# Editing a nanobody against acyl carrier protein

The target is acyl carrier protein from Pseudomonadota.

Target sequence: MSESDRLVPKLVSLLEDFTQDWDRDSEAPMTRDTKLLADLGFESIDIIQLLVAIEQDITHKKVPFDQLLMSKGRYVDDLSIGQIADFLAQHTA

Starting nanobody sequence: DVQLVESGGGLVQPGGSLRLSCAASESISDIRFLAWYRQGPGEQRELVAVILEGGITLYADSVKGRFTISRDNAKNMVYLLMSNLRPEDTAVYYCNRVDGGPWGQGTQVTVSS

Every structure and binding change described here is a computer prediction, not a laboratory observation.

## Design 1: F33Y

Would F33Y, in the nanobody's CDR1 loop, make a stronger or weaker binder?

Result: Neither; predicted binding is comparable to before. Both rings rest against target I48 and V52, so the added hydroxyl appears to be tolerated. Binder L52 also meets target I48, and binder T57 gains a backbone hydrogen bond to target Y75, without evident benefit. The starting sequence remains the baseline, the design to beat.

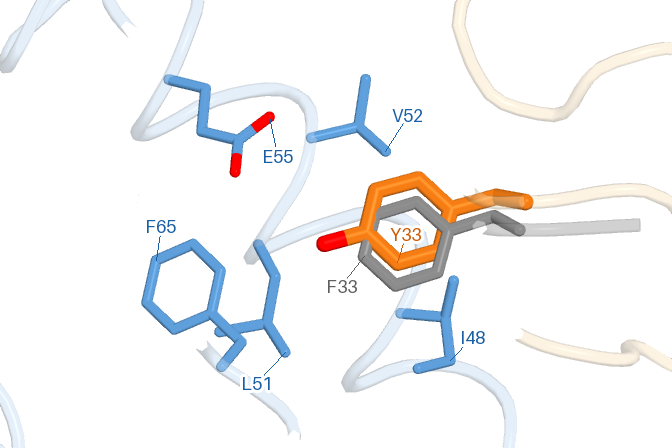
F33Y, with the old side chain in gray, the new one in orange, and target I48, L51, V52, E55 and F65 in blue. Here and below, any dashes link polar atoms that lie close in one sampled model; the text follows the consensus of the predictions, so the two can differ.

## Design 2: D99I

How is binding affected by D99I in CDR3?

Result: Negatively, the model predicts. Aspartate only grazes target V52. Isoleucine might seem a better partner for valine, but the edited nanobody cannot be placed reliably on the target, leaving the cause unclear. D99 stays.

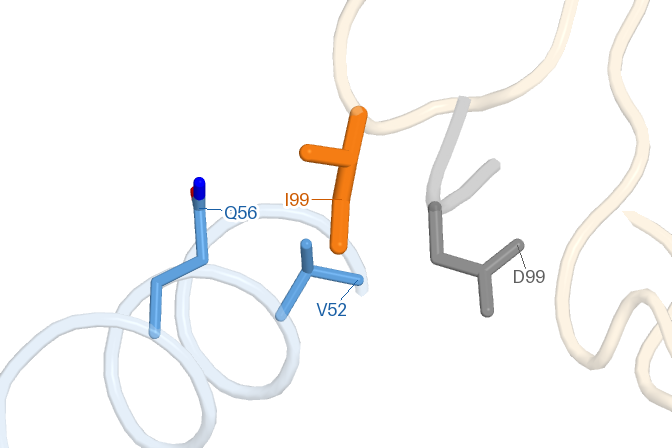
D99I beside target V52 and Q56.

## Design 3: V50W

What is the expected outcome of V50W in CDR2?

Result: Probably greatly diminished binding. Valine nestles against I45 and I48 on a target helix, whereas tryptophan yields no trustworthy complex. Its large ring system probably does not fit there, and the edit is dropped.

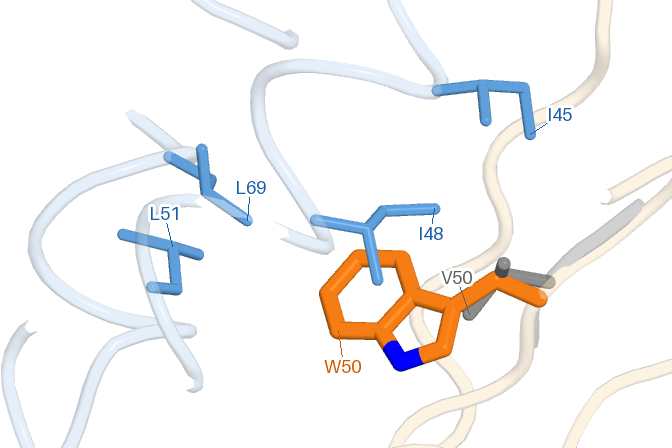
V50W with target I45, I48, L51 and L69.

## Design 4: G55Q

Is the CDR2 variant G55Q expected to keep, gain or lose binding?

Result: It is likely to keep it. Glycine has no consistent target contact, and glutamine only brushes target Y75. Binder L52 meets target I48 and binder T57 forms a backbone hydrogen bond to target Y75, but binder E53 approaches the similarly negative target D66. These effects may cancel. G55 stays.

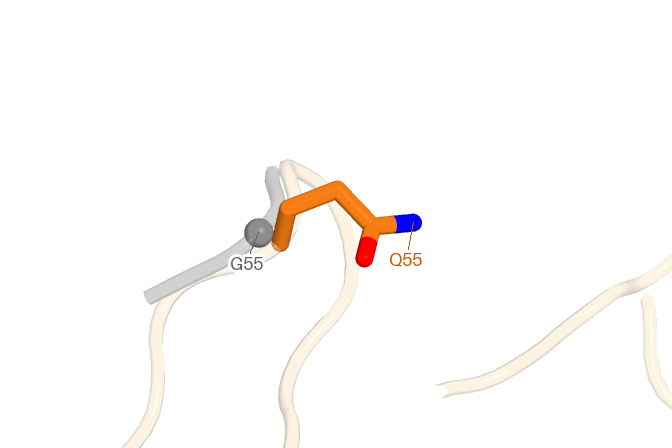
G55Q, with no target residue near enough to be drawn.

## Design 5: V50Y

What does V50Y in CDR2 do to complex formation?

Result: Complex formation is predicted to be disfavoured. Valine's fit against target I45 and I48 gives way to an uncertain binding arrangement. As with tryptophan, an aromatic ring seems too bulky, so valine remains.

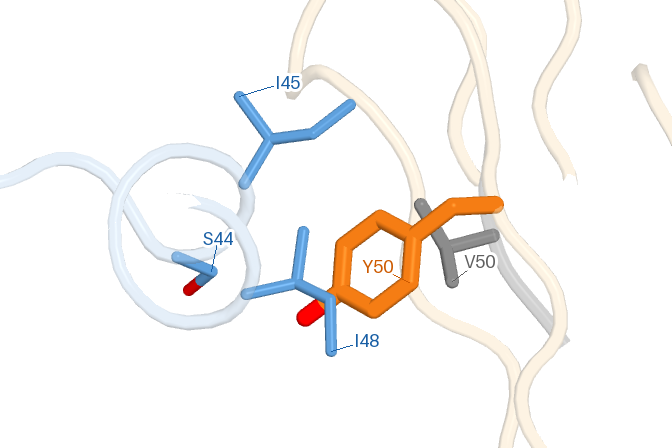
V50Y near target S44, I45 and I48.

## Design 6: I56R

Is I56R in CDR2 likely to harm binding?

Result: No, it is predicted to be neutral. Isoleucine lies against target D66, M70 and Y75. Arginine keeps the M70 and Y75 contacts, perhaps through its hydrocarbon stem, but loses D66 instead of forming a salt bridge with it. The baseline is unchanged.

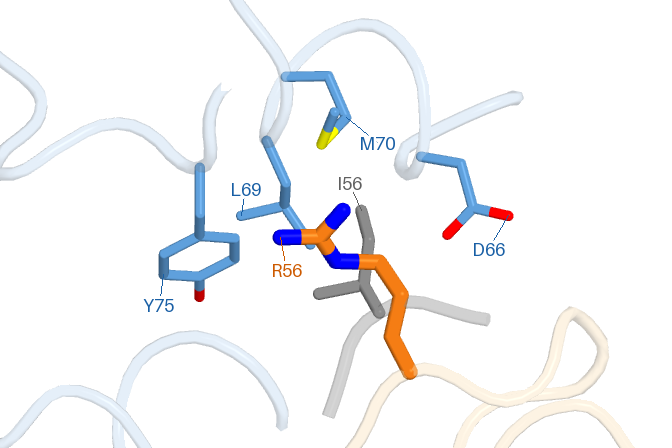
I56R among target D66, L69, M70 and Y75.

## Design 7: R32F

With R32F in CDR1, would you call the binder stronger or weaker?

Result: Weaker, by prediction. Arginine forms a salt bridge with target E55, hydrogen-bonds to the backbone of target V63, and touches target K62 despite their shared positive charge. Phenylalanine gives no dependable placement, suggesting that a nonpolar ring suits this charged patch poorly. It is not adopted.

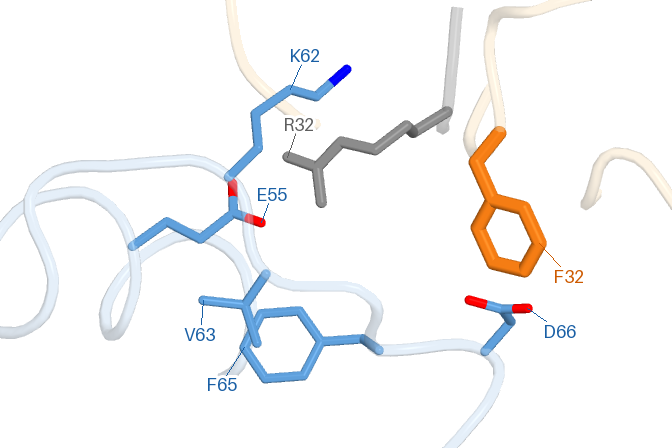
R32F with target E55, K62, V63, F65 and D66.

## Design 8: V50M

How does V50M in CDR2 affect binding?

Result: Very negatively, in the model. Valine's contacts with target I45 and I48 have no clear replacement, because the complex becomes uncertain. Methionine is hydrophobic too, so its longer, unbranched shape may be the problem. Valine stays.

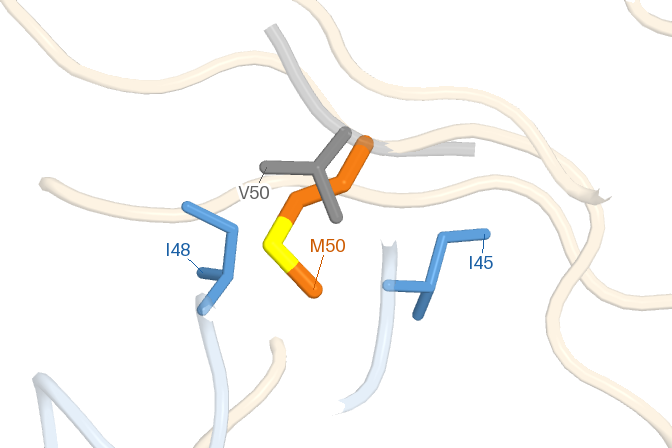
V50M beside target I45 and I48.

## Design 9: Y59R

What should we expect from Y59R in CDR2?

Result: Binding is expected to be about the same. Either side chain only skims target I45, which may explain why such different chemistry is tolerated. New contacts from binder L58 to target S44 and binder D99 to target V52 bring no clear gain. Y59 is retained.

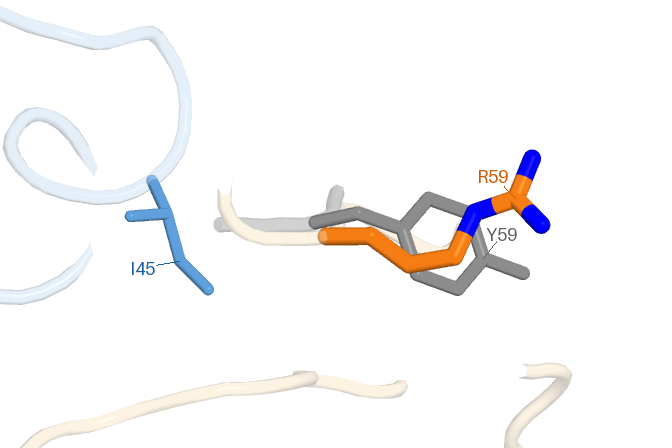
Y59R next to target I45.

## Design 10: L58A

Should the CDR2 variant L58A keep, gain or lose binding?

Result: It is predicted to keep it. Leucine touches target I45 and I48, while alanine touches target S44 and I45. Target I48 also loses binder V98 but gains binder L52, which may compensate for the smaller side chain. The baseline keeps L58.

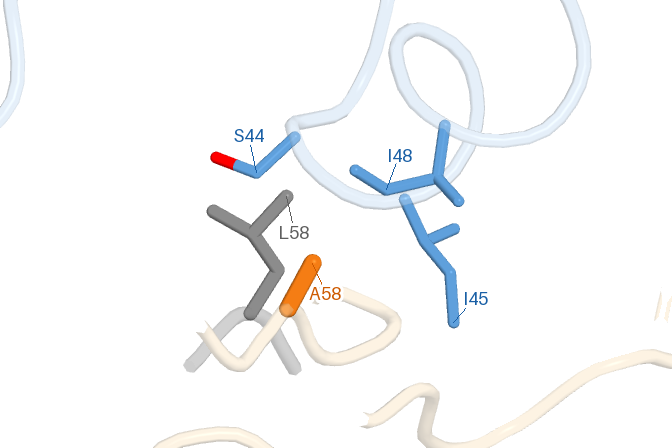
L58A with target S44, I45 and I48.

## Design 11: V50I

What is the prediction for complex formation with V50I in CDR2?

Result: It is predicted to be essentially unaffected. Isoleucine preserves valine's contacts with target I45 and I48, plausibly because both are compact and branch near the backbone. Target V52 trades binder V98 for D99. The starting sequence is still the baseline.

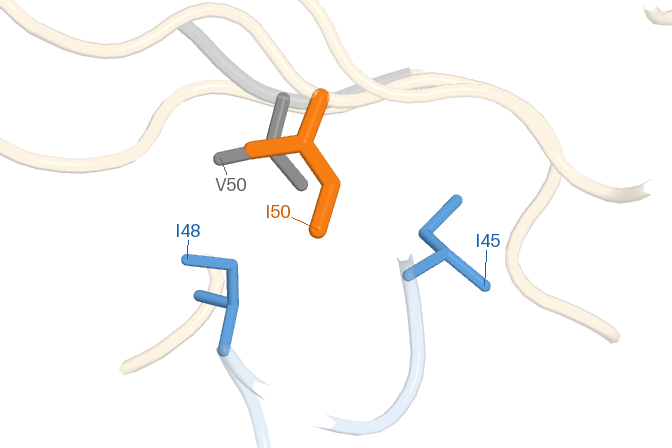
V50I alongside target I45 and I48.

## Design 12: I56L

Is I56L in CDR2 likely to be harmful to binding?

Result: No, it is predicted to be beneficial. Isoleucine contacts target D66, M70 and Y75, yet leucine only grazes M70, and target V52 again swaps binder V98 for D99. These contacts do not explain the gain. I56L enters the baseline.

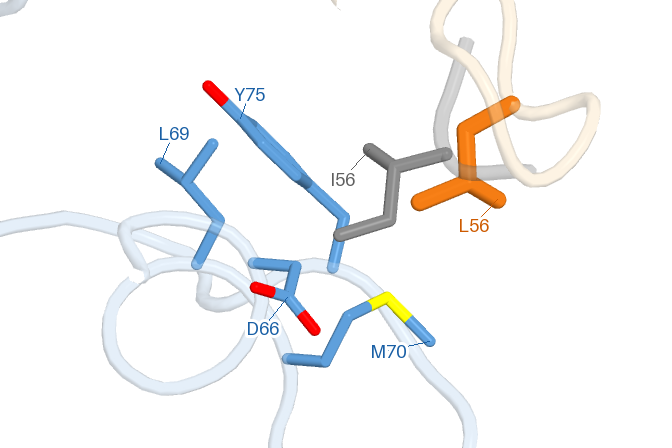
I56L among target D66, L69, M70 and Y75.

## Design 13: R32E

Would adding R32E in CDR1 give a stronger or weaker binder?

Result: Stronger, the model predicts. Glutamate still touches target K62, but gives up arginine's salt bridge to target E55 and hydrogen bond to target V63, and sits near E55's negative charge. Meanwhile, target K62 gains a salt bridge with binder E53 and a backbone hydrogen bond with binder D30. Binder L56 reaches target L69, while binder D99 loses its packing against target V52.

Removing a positive charge beside K62 may let that lysine engage the nanobody, outweighing the losses. The baseline is now R32E/I56L.

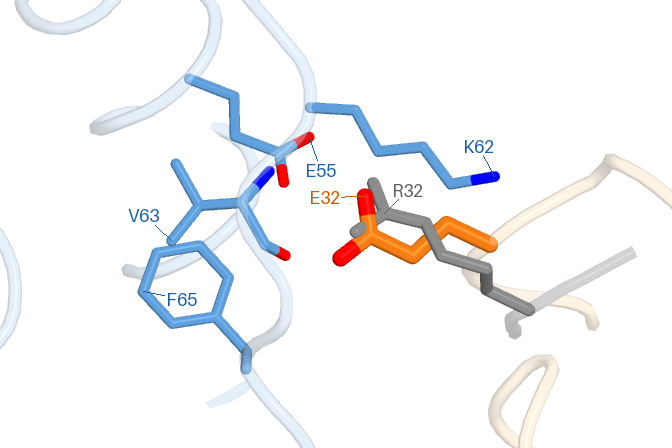
R32E with target E55, K62, V63 and F65.

## Design 14: L58A on R32E/I56L

How is binding affected by L58A on this baseline?

Result: Negatively, according to the prediction. Both leucine and alanine contact target I48 here, but binder V98 loses that contact and binder T57 loses its backbone hydrogen bond to target Y75. Leucine may now help support the surrounding interface, so an edit that is neutral in one background can be costly in another. L58 stays.

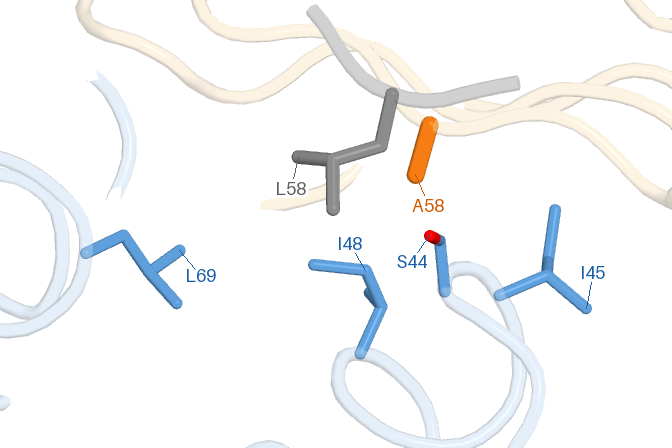
L58A near target S44, I45, I48 and L69.

## Design 15: E32Q

What is the expected binding outcome of E32Q in CDR1?

Result: Probably unchanged binding. Glutamine keeps the contact with target K62, replaces the like-charge pairing at target E55 with a hydrogen bond, and hydrogen-bonds to the backbone of target V63. Binder F33 also reaches target L51. The tie suggests that position 32 does not need a negative charge. The baseline keeps E32.

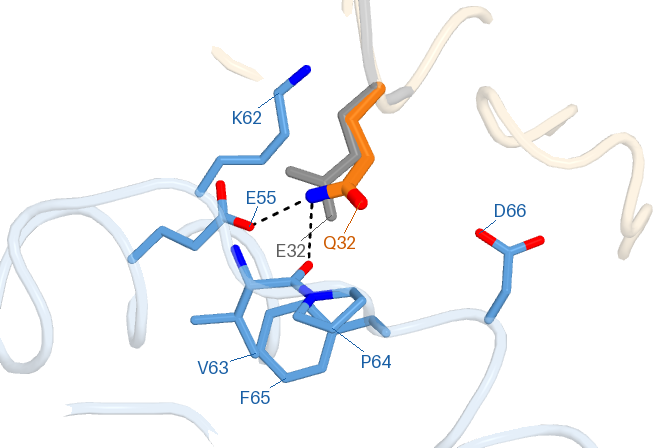
E32Q with target E55, K62, V63, P64, F65 and D66.

## Design 16: L58F

Is L58F in CDR2 expected to keep, gain or lose binding?

Result: It is likely to gain binding. Where leucine contacts only target I48, phenylalanine spans target S44, I45, I48, L69 and Y75. The broad ring appears to fill a largely hydrophobic space that leucine leaves partly empty. L58F is carried forward.

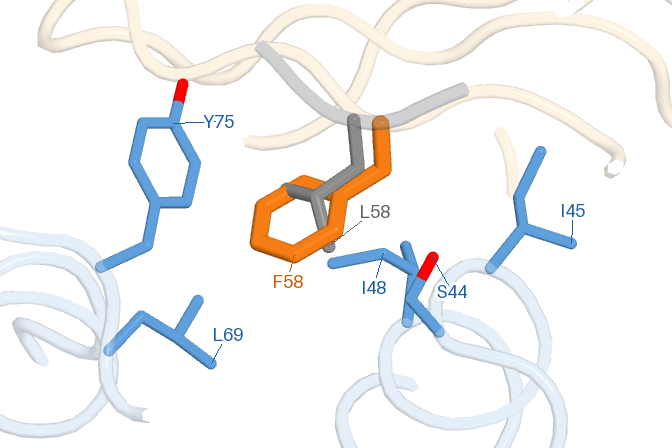
L58F among target S44, I45, I48, L69 and Y75.

## R32E/I56L/L58F

The best design combines R32E/I56L/L58F. It is predicted to bind far better than the starting nanobody, and its interface is modelled with confidence.

Final sequence: DVQLVESGGGLVQPGGSLRLSCAASESISDIEFLAWYRQGPGEQRELVAVILEGGLTFYADSVKGRFTISRDNAKNMVYLLMSNLRPEDTAVYYCNRVDGGPWGQGTQVTVSS

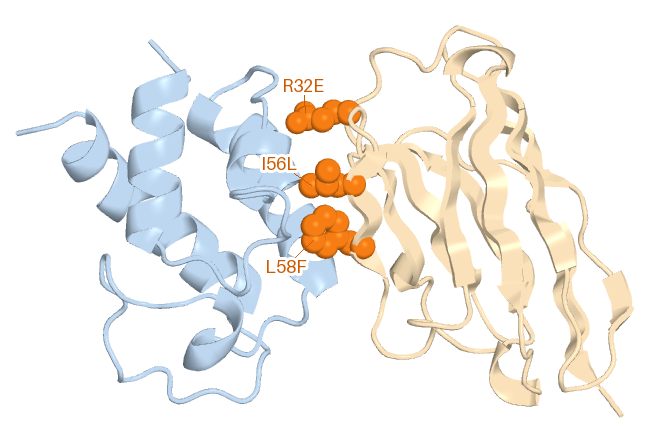
The whole complex, with the target in pale blue, the binder in pale orange, and the R32E/I56L/L58F side chains as orange spheres.

## What this target wants from a binder

The predictions favor hydrophobic cover for the target helix bearing I45, I48 and V52, supplied by binder F33, L47, V50, F58 and V98. Size depends on position. Binder position 50 suits compact valine or isoleucine, 58 does best with phenylalanine among the residues tried, and 33 accepts phenylalanine or tyrosine. Leucine is favored at binder position 56, where it ends up against target D66, L69, M70 and Y75.

Around target K62, the predictions favor glutamate or glutamine at binder position 32, with binder D30 and E53 engaging the lysine. Backbone hydrogen bonds from binder T57 to target Y75 and binder D61 to target E43 complete the modelled interface, though neither position is tested by an edit.

The binder substitutions to avoid, on these predictions, are tryptophan, methionine or tyrosine at 50, phenylalanine at 32, isoleucine at 99, and alanine at 58 once R32E/I56L is in place.